# Reading an antibody interface on a ubiquitin Mut7-C domain protein

The surface covered here is a mixed one: greasy strand residues lie beside polar loops, with positive and negative charges around them. It belongs to the ubiquitin Mut7-C domain-containing protein from Rhodospirillales, and the binder is an antibody Fv, a heavy and a light variable domain. All structures and outcomes here come from computer prediction, not measurement, and real binding may differ.

Target sequence: MNLTVKLFASFAQYLPPEAKKQTMSVDVDEGVRVGQVLLQCGVPLDECRLVIINGITHTNPAFSLEMELFPGDTLAVLPKVH

Starting binder: VH: QVQLVQSGAEVKKPGSSVKVSCKASGGTSSSLIISWVRQAPGQGLEWMGWIKVRSGITNYAQKFQGRVIITADESSNTAYMELNSLKSEDTAVYYCAKNEFDDDDDSDGPLFLNGFIWGQGTMVTVSS VL: DIVLTQTPLSLPVSLGDQASISCRSSQSVLEEYGITYLHWYLQKPGQSPKLLIYKISNRASGVPDRFSGSGSGTDFTLKISRVEAEDLGVYFCSQHAPEGITTFGAGTKLELK

The predicted pose of the binder on its target:
């Protein structure tokens, strides 16, 4: 299945060079969870602050990283501020 | 362009239940989220909860937890709101609503919710 | 929980007047990435609410340019440069909180003197 993934702030370093507007398309297996997708992108999970799925902001990574993703979902992720 | 069409007005007795439907039609998003909002006569707007139509995942407002059940049928793009143990103060117009996202959006930021696109409303009257 | 406080609750006007409606949030908009933006709706008598302004200052499709939104932090304003008869109704501000929780102001009724 195909997902739209947006990576912001310091997470932009994990985007491919051709990415536009902080956005990449990711092909993954069905039943995949947020954390698995982010690991595939090289994103350090312990640095995640906000997980936004289809416009809904989730503020607790302990739960949001375990959420299942579906075909055509948009995932946006913001890092911790240090 | 998505349009939301709701089921017709209902008159109910106290203690009964009502189930309102909301069908989304027109242009499609792969990730449809339907919220339910009510408005008592002459009053403001009160958010009740939402459902992710594809997954069936819900979130309810604390006030309605235990009385509201929001469900969906993905195959027909239809959401349902059931309110149980009706009282006279539940007399209201019940709206379904969908958040708008830009198609082919080149937005510079995260895709946050852009406010609601509203169905036409369903009047539910609870009277003895 | 976010509380949105609108003032005034009733705003009597004459056609052609400027109008200004305030919405104050109980919580600051912290970052464009973390807290949802404020939206405005108009509800005309007997109708469902219609999106007027989204993300503080963006006019929805078909909304005349006499409507403008502004604000930051906790204080937001909707302005109408010249009120027309079709602008009469109840104006609501709204904000989405985390987990998709939605809050509305109590409304401001724009009505003729």
């Amino acid at each position: 299945m195909n997902l739209t993934v947006k990576l912001f702030a310091s997470f932009a370093q994990y985007l491919p060079p051709e990415a536009k507007k902080q956005t990449m398309s990711v092909d993954v297996d069905e039943g995949v969870r947020v954390g698995q997708v982010l690991l595939q992108c090289g994103v350090p999970l312990d640095e995640c602050r906000l997980v936004i799925i289809n416009g809904i902001t989730h503020t607790n990574p302990a739960f949001s990283l375990e959420m299942e993703l579906f075909p055509g979902d948009t995932l946006a992720v913001l890092p911790k501020v240090h | 362009q998505v349009q939301l069409v709701q089921s017709g007005a209902e008159v109910k007795k106290p203690g009964s239940s009502v189930k309102v439907s909301c069908k989304a039609s027109g242009g499609t998003s792969s990730s449809l989220i339907i919220s339910w909002v009510r408005q008592a006569p002459g009053q403001g707007l009160e958010w009740m909860g939402w459902i992710k139509v594809r997954s069936g995942i819900t979130n309810y407002a604390q006030k309605f937890q235990g009385r509201v059940i929001i469900t969906a049928d993905e195959s027909s793009n239809t959401a349902y709101m059931e309110l149980n143990s009706l009282k006279s103060e539940d007399t209201a117009v019940y709206y379904c609503a969908k958040n708008e996202f830009d198609d082919d959006d080149d937005s510079d930021g995260p895709l946050f919710l852009n406010g609601f696109i509203w169905g036409q409303g369903t009047m539910v009257t609870v009277s003895s | 929980d976010i509380v949105l406080t609108q003032t005034p609750l009733s705003l009597p006007v004459s056609l052609g007047d400027q109008a200004s409606i305030s919405c104050r949030s109980s919580q600051s908009v912290l970052e464009e990435y973390g807290i949802t933006y404020l939206h405005w709706y108009l509800q005309k008598p007997g109708q469902s609410p219609k999106l007027l302004i989204y993300k503080i200052s963006n006019r929805a499709s078909g909304v005349p340019d006499r409507f403008s939104g502004s604000g930051s932090g906790t204080d937001f304003t909707l302005k109408i440069s010249r009120v027309e008869a079709e602008d009469l109704g109840v104006y609501f501000c709204s904000q989405h909180a985390p987990e998709g929780i939605t809050t509305f102001g109590a409304g401001t009724k724009l009505e003729l003197k």

Residues are numbered sequentially along each chain. In the starting model, heavy I33 and W50 rest against target I56, while heavy R54 and S55 cover target F70. The long CDR-H3 spans target F8, I52, N54 and G55, and the light chain reaches target T57, H58, T59 and L78. Each mutant below is compared with the incumbent, the best-ranked design so far.

## CDR-H3 and the two edges of the site

The first mutant combines heavy L111V with light E99Y, and it ranks far worse than the incumbent, which stays. Heavy L111 had rested against target K6 and T74. Light E99 had paired backbone to backbone with target T57, hydrogen-bonded to H58 and to the backbone of T59, and packed against H58. The model finds no trustworthy placement for the mutant, so its new contacts cannot be read. Losing glutamate's negative charge beside H58 may contribute, but the two mutations are not separated.

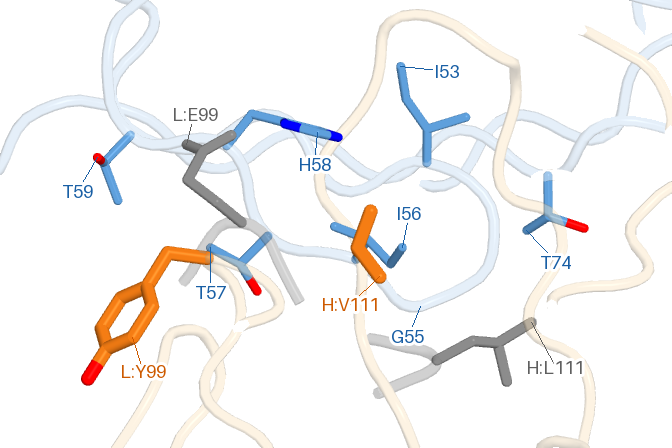
Close-up of light E99Y and heavy L111V laid onto the earlier design's pose, with the old side chains gray, the new ones orange and target residues including T57, H58, T59 and T74 blue. Here and below, any dashes link polar atoms that lie close in one sampled model; the description keeps to bonds found in a majority of the models.

Next come heavy S30N and heavy I33F, a mutant whose predicted affinity is essentially unchanged; the incumbent is kept. Heavy S30 only skims target P71, G72 and D73, and N30 keeps just the light touch on P71. Heavy F33 still covers target I56 and now reaches N54 too. The larger ring probably offers more surface, yet that extra contact brings no predicted gain.

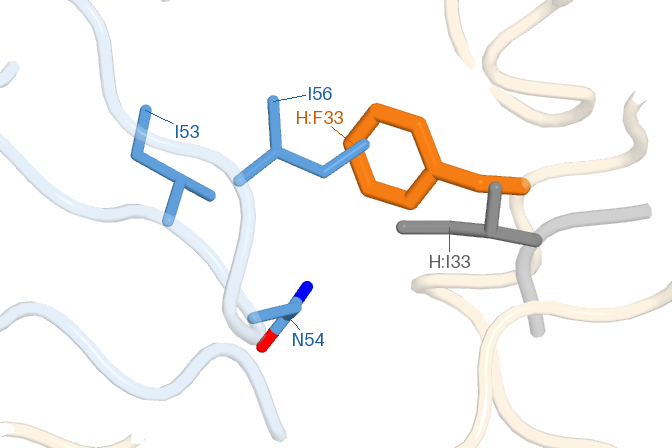
Close-up of heavy I33F with target I53, N54 and I56.

Light G34L and light E99T together underperform the incumbent in silico by a large margin, so nothing is carried forward. Light G34 sits lightly beside target L50 and T57, while E99 holds the T57–T59 stretch described above. Again the predicted complex is too uncertain to show what replaces those contacts. Threonine, like tyrosine before it, lacks glutamate's charge, a plausible part of the loss, though G34L may matter as much.

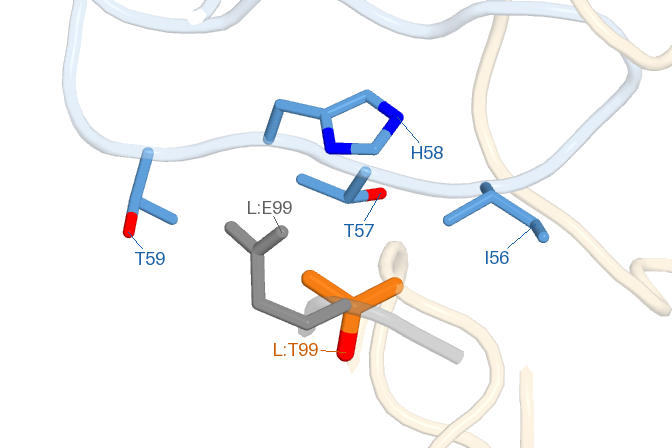
Close-up of light E99T laid onto the earlier design's pose, with target I56, T57, H58 and T59.

## CDR-H1 and CDR-L1

With heavy S30V and light G34L, predicted affinity decreases sharply, and the incumbent remains. Before the change, heavy S30 lies near target P71, G72 and D73, and light G34 near L50 and T57. No reliable arrangement emerges afterwards. Leucine adds bulk where glycine has no side chain, which may be hard to fit; valine also removes serine's polar group, so the blame cannot be assigned.

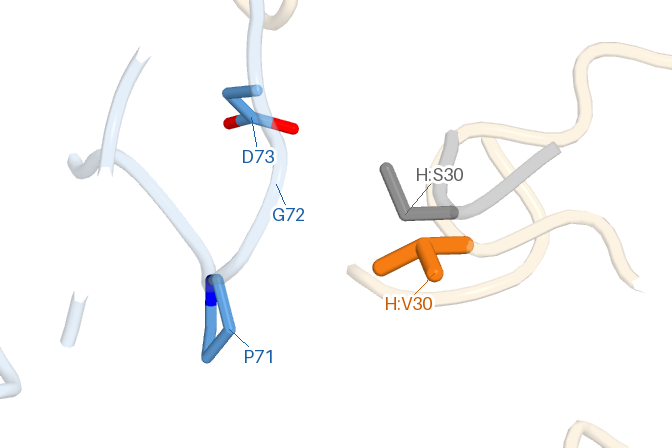
Close-up of heavy S30V laid onto the earlier design's pose, with target P71, G72 and D73.

Light E31D plus light Y33F ranks far worse, leaving the incumbent in place. Light E31 is only loosely near target R49, and light Y33 rests against L78. Both mutations look mild: aspartate keeps the negative charge on a shorter side chain, and phenylalanine keeps the ring but loses the hydroxyl. The mutant has no dependable pose, and the starting contacts do not explain so large a drop.

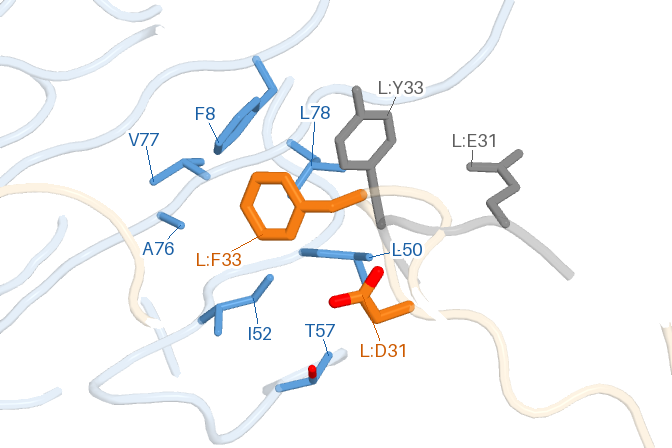
Close-up of light Y33F and E31D laid onto the earlier design's pose, with target residues including L50, T57 and L78.

## The N54–G55 loop and the L78 strand

Heavy F101W joined to light E31D also falls far behind the incumbent, which is retained. Heavy F101 had lain against target N54 and G55, with light E31 near R49. The model cannot place the mutant confidently. Tryptophan's greater size may crowd the loop, but E31D is present as well and could be responsible.

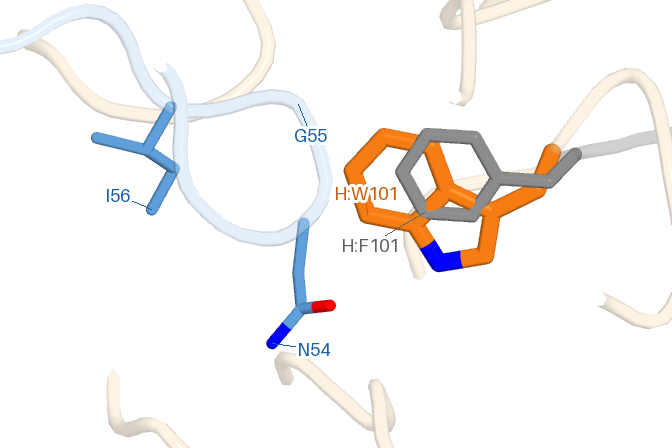
Close-up of heavy F101W laid onto the earlier design's pose, with target N54, G55 and I56.

Heavy L113Y and light Y33F give a mutant that ranks worse, so the incumbent holds. Here the pose is readable. Heavy Y113 still covers target G55, and light F33 keeps L78 while adding A9. Elsewhere, heavy L111 loses its packing against target K6. That loss may contribute, but the altered positions themselves keep their contacts and do not clearly explain the result.

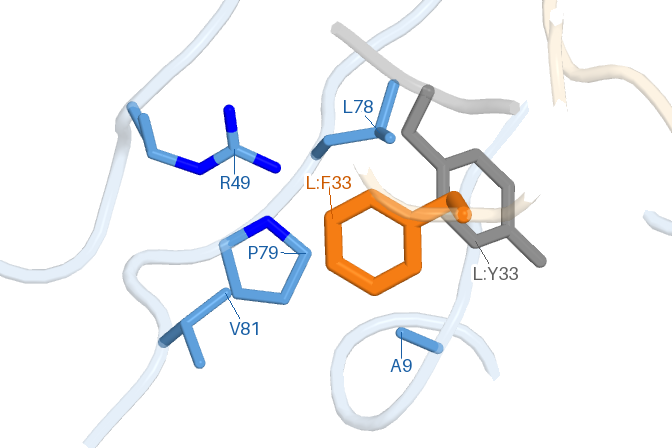
Close-up of light Y33F with the old binder laid onto the new pose, showing target A9, R49, L78, P79 and V81.

In the mutant with heavy F112L and light Y33R, predicted affinity decreases, and the incumbent stays. Heavy F112 had rested against target I52, whereas L112 merely comes near F8. Light Y33 had covered L78, whereas R33 lies against Q22. Arginine's charge is probably a poor match for greasy L78, but the whole binding pose changes, so neither mutation can be judged alone.

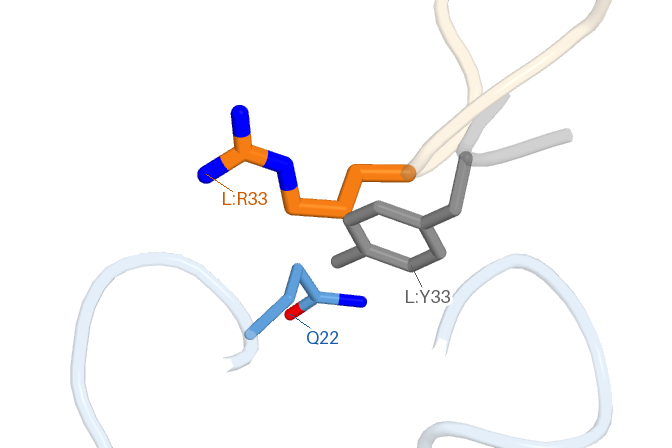
Close-up of light Y33R with the old binder laid onto the new pose, showing target Q22.

Heavy L113A with light G34T ranks far worse; the incumbent is unchanged. Heavy L113 had packed against target G55, and light G34 had lain close to L50 and T57. No settled complex is predicted for the pair. Alanine's small side chain likely leaves less to cover G55, while threonine adds bulk at G34, and the two effects cannot be told apart.

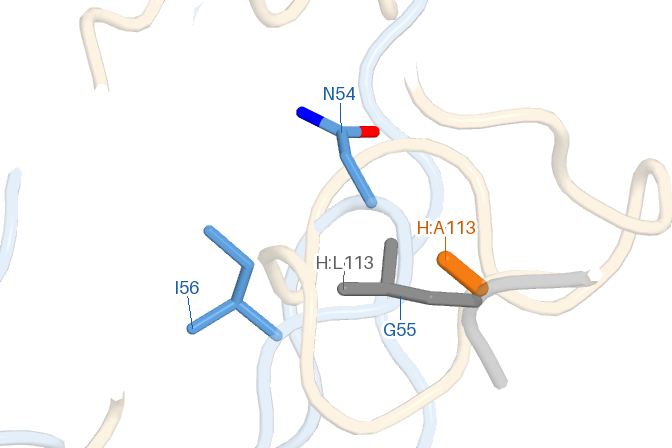
Close-up of heavy L113A laid onto the earlier design's pose, with target N54, G55 and I56.

## CDR-H2 over the target

Heavy K52Y and heavy I57N outperform the incumbent in silico, and this mutant becomes the new incumbent. Heavy K52 had hovered near target I53, H58 and M67; Y52 hydrogen-bonds to D73. Position 57 has no steady target contact before or after. Light L30 now packs against T57 and light Y37 hydrogen-bonds to it, while heavy F101 gives up N54 and G55. The new polar link to D73 is a likely benefit, though I57N is not isolated.

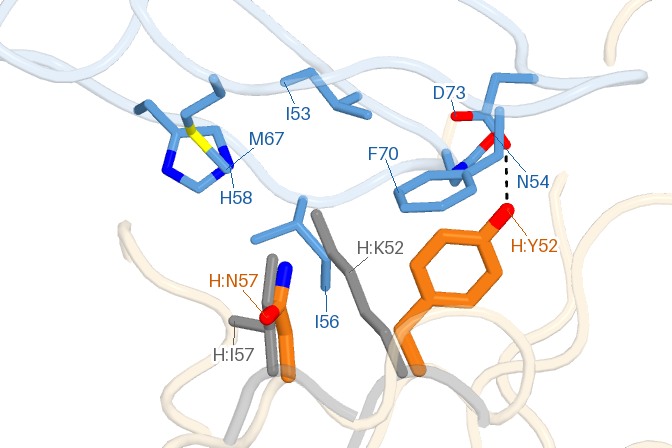
Close-up of heavy K52Y and I57N, with target residues including I53, H58, M67 and D73.

Built on that design, heavy Y52F plus heavy D106Q ranks worse, so Y52 and D106 remain. Phenylalanine has no hydroxyl, and the hydrogen bond to target D73 gives way to packing against N54. Heavy D106 had been near K21; Q106 forms a hydrogen bond to K21 through its own backbone. On the light chain, L30 gains L50, E32 gains a salt bridge with R49, and Y33 exchanges packing on R49 for a hydrogen bond to P79's backbone. Losing the D73 link may outweigh these gains.

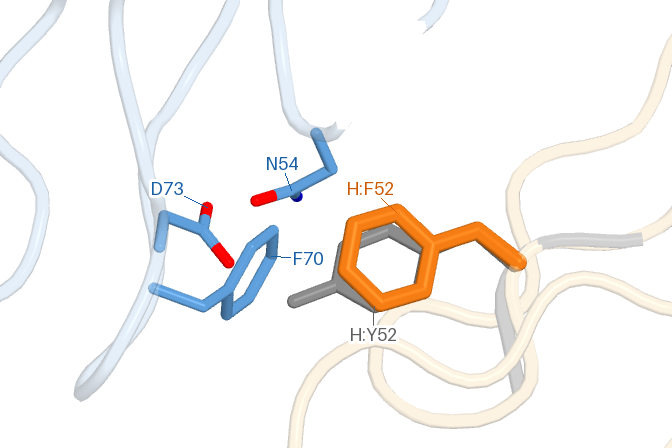
Close-up of heavy Y52F, with target N54, F70 and D73.

## Light-chain positions 37 and 96

For light Y37V with light H96V, predicted affinity increases, and both mutations are carried into the new incumbent. Y37 loses its hydrogen bond to target T57, and V37 has no steady target contact; position 96 has none in either form. Away from these sites, heavy F101 regains N54 and G55 and adds T74, while heavy S31 loses a hydrogen bond to N54. The restored aromatic packing may help, but the direct contacts of the two valines do not explain the improvement.

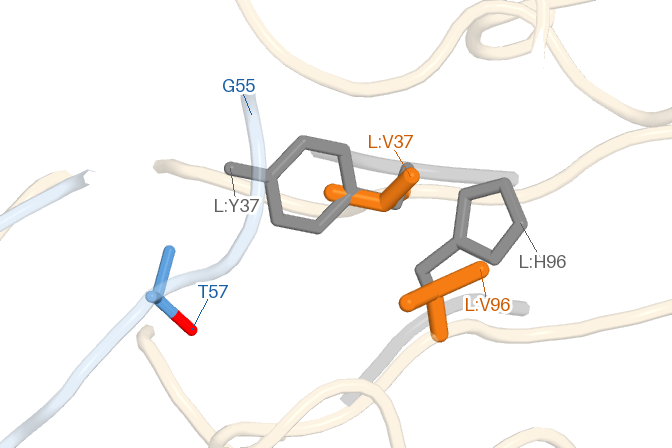
Close-up of light Y37V and H96V, with target G55 and T57.

## Both position 33s and the CDR-H3 aromatics

Heavy I33R and light Y33L make a mutant that ranks far worse, and the incumbent stands. Heavy R33 still lies along target I56, but heavy W50 no longer does. Light Y33 had covered R49, L50, L78 and V81 and hydrogen-bonded to P79's backbone; L33 retains only L78. New contacts from heavy L113 to I56 and from light E99 to T59's backbone do not compensate. Leucine's smaller, nonpolar side chain probably contributes, alongside an unseparated effect of the arginine.

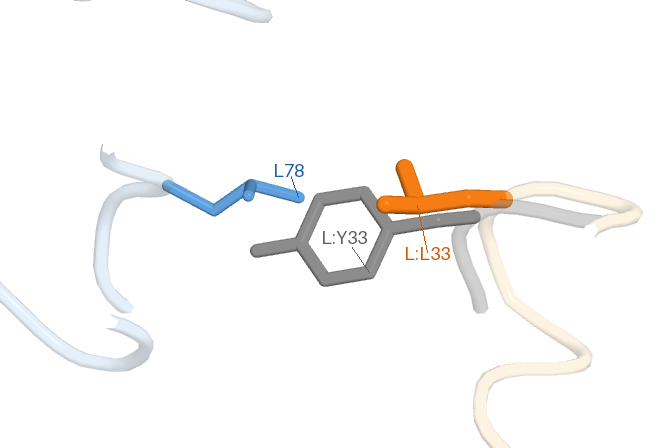
Close-up of light Y33L with the old binder laid onto the new pose, showing target L78.

Heavy F101Y paired with light G100P underperforms badly in silico, so the incumbent is kept. Heavy F101 had packed against target N54, G55 and T74; Y101 keeps N54 alone. Light P100 now packs against I56, which G100 only approached. Heavy R54 gains a salt bridge with D73, light P98 gains T57 and light E99 a hydrogen bond to T59, but heavy S31 loses D73 and heavy Y52 loses F70. The reduced packing at F101 may matter, though G100P is an equal suspect.

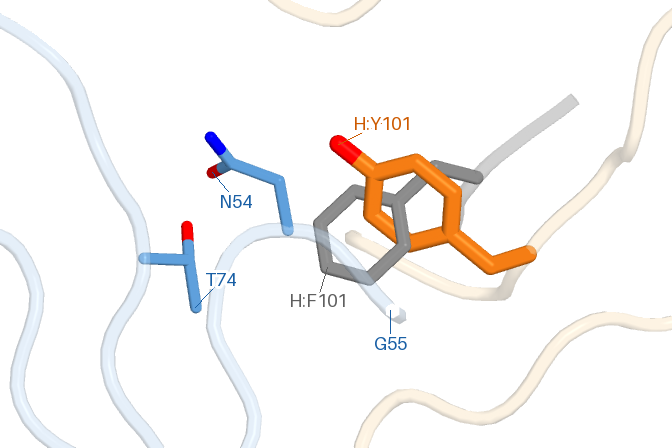
Close-up of heavy F101Y, with target N54, G55 and T74.

Heavy G109L and heavy F112S leave the ranking about level, and the incumbent is not replaced. L109 stays only loosely near target F8, as G109 was. F112 had packed against I52 and T57, while the small, polar S112 merely approaches G55. Heavy S31 gains a hydrogen bond to N54 and heavy L111 gains T74, but light E32 loses its salt bridge with R49 and light Y33 its bond to P79's backbone. These exchanges may roughly balance; the contacts do not settle it.

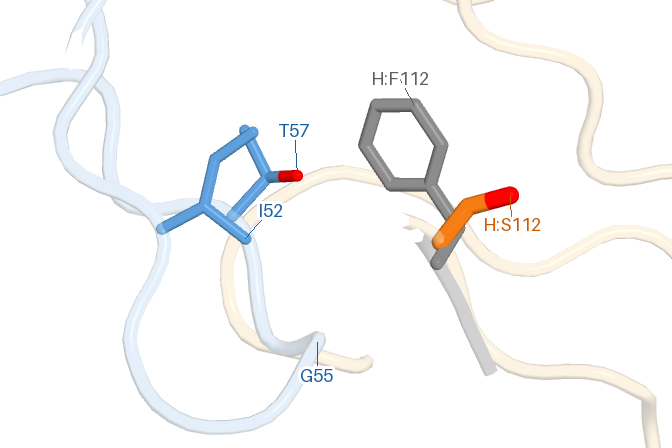
Close-up of heavy F112S, with target I52, G55 and T57.

The best design overall is therefore the one carrying heavy K52Y and I57N with light Y37V and H96V. It ranks far better than the starting binder, and its predicted interface is confident.

Final binder: VH: QVQLVQSGAEVKKPGSSVKVSCKASGGTSSSLIISWVRQAPGQGLEWMGWIYVRSGNTNYAQKFQGRVIITADESSNTAYMELNSLKSEDTAVYYCAKNEFDDDDDSDGPLFLNGFIWGQGTMVTVSS VL: DIVLTQTPLSLPVSLGDQASISCRSSQSVLEEYGITVLHWYLQKPGQSPKLLIYKISNRASGVPDRFSGSGSGTDFTLKISRVEAEDLGVYFCSQVAPEGITTFGAGTKLELK

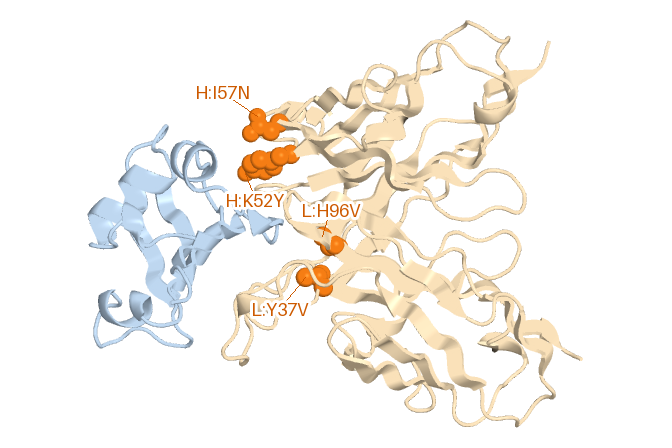
The whole final complex, with the target pale blue, the binder pale orange and the side chains that differ from the start shown as orange spheres.

## What this surface wants from a binder

The predictions favor an aromatic residue with a hydroxyl at heavy 52: tyrosine packs against target F70 and hydrogen-bonds to D73, and the mutant with phenylalanine there ranks worse. At heavy 101 they favor phenylalanine against N54, G55 and T74; the tryptophan and tyrosine mutants both fall far behind, each with a second mutation present. Heavy 33 tolerates isoleucine or phenylalanine over I56, while arginine is a risk.

On the light chain, E99 is worth keeping beside T57 and H58, and Y33 beside L78, since every mutant changing either one ranks worse. G34 is best left small. All of these were tested only in pairs, so the advice is cautious. Negative charges also suit the site's edges: in the final model, heavy D106 pairs with K21 and light E32 with R49.

Heavy L113 is safer kept than changed to alanine or tyrosine, but F112 seems less critical, because a mutant with serine there holds level. Finally, the gain with valines at light 37 and 96 is a reminder that positions without steady target contact can still matter, even when the contacts do not say why.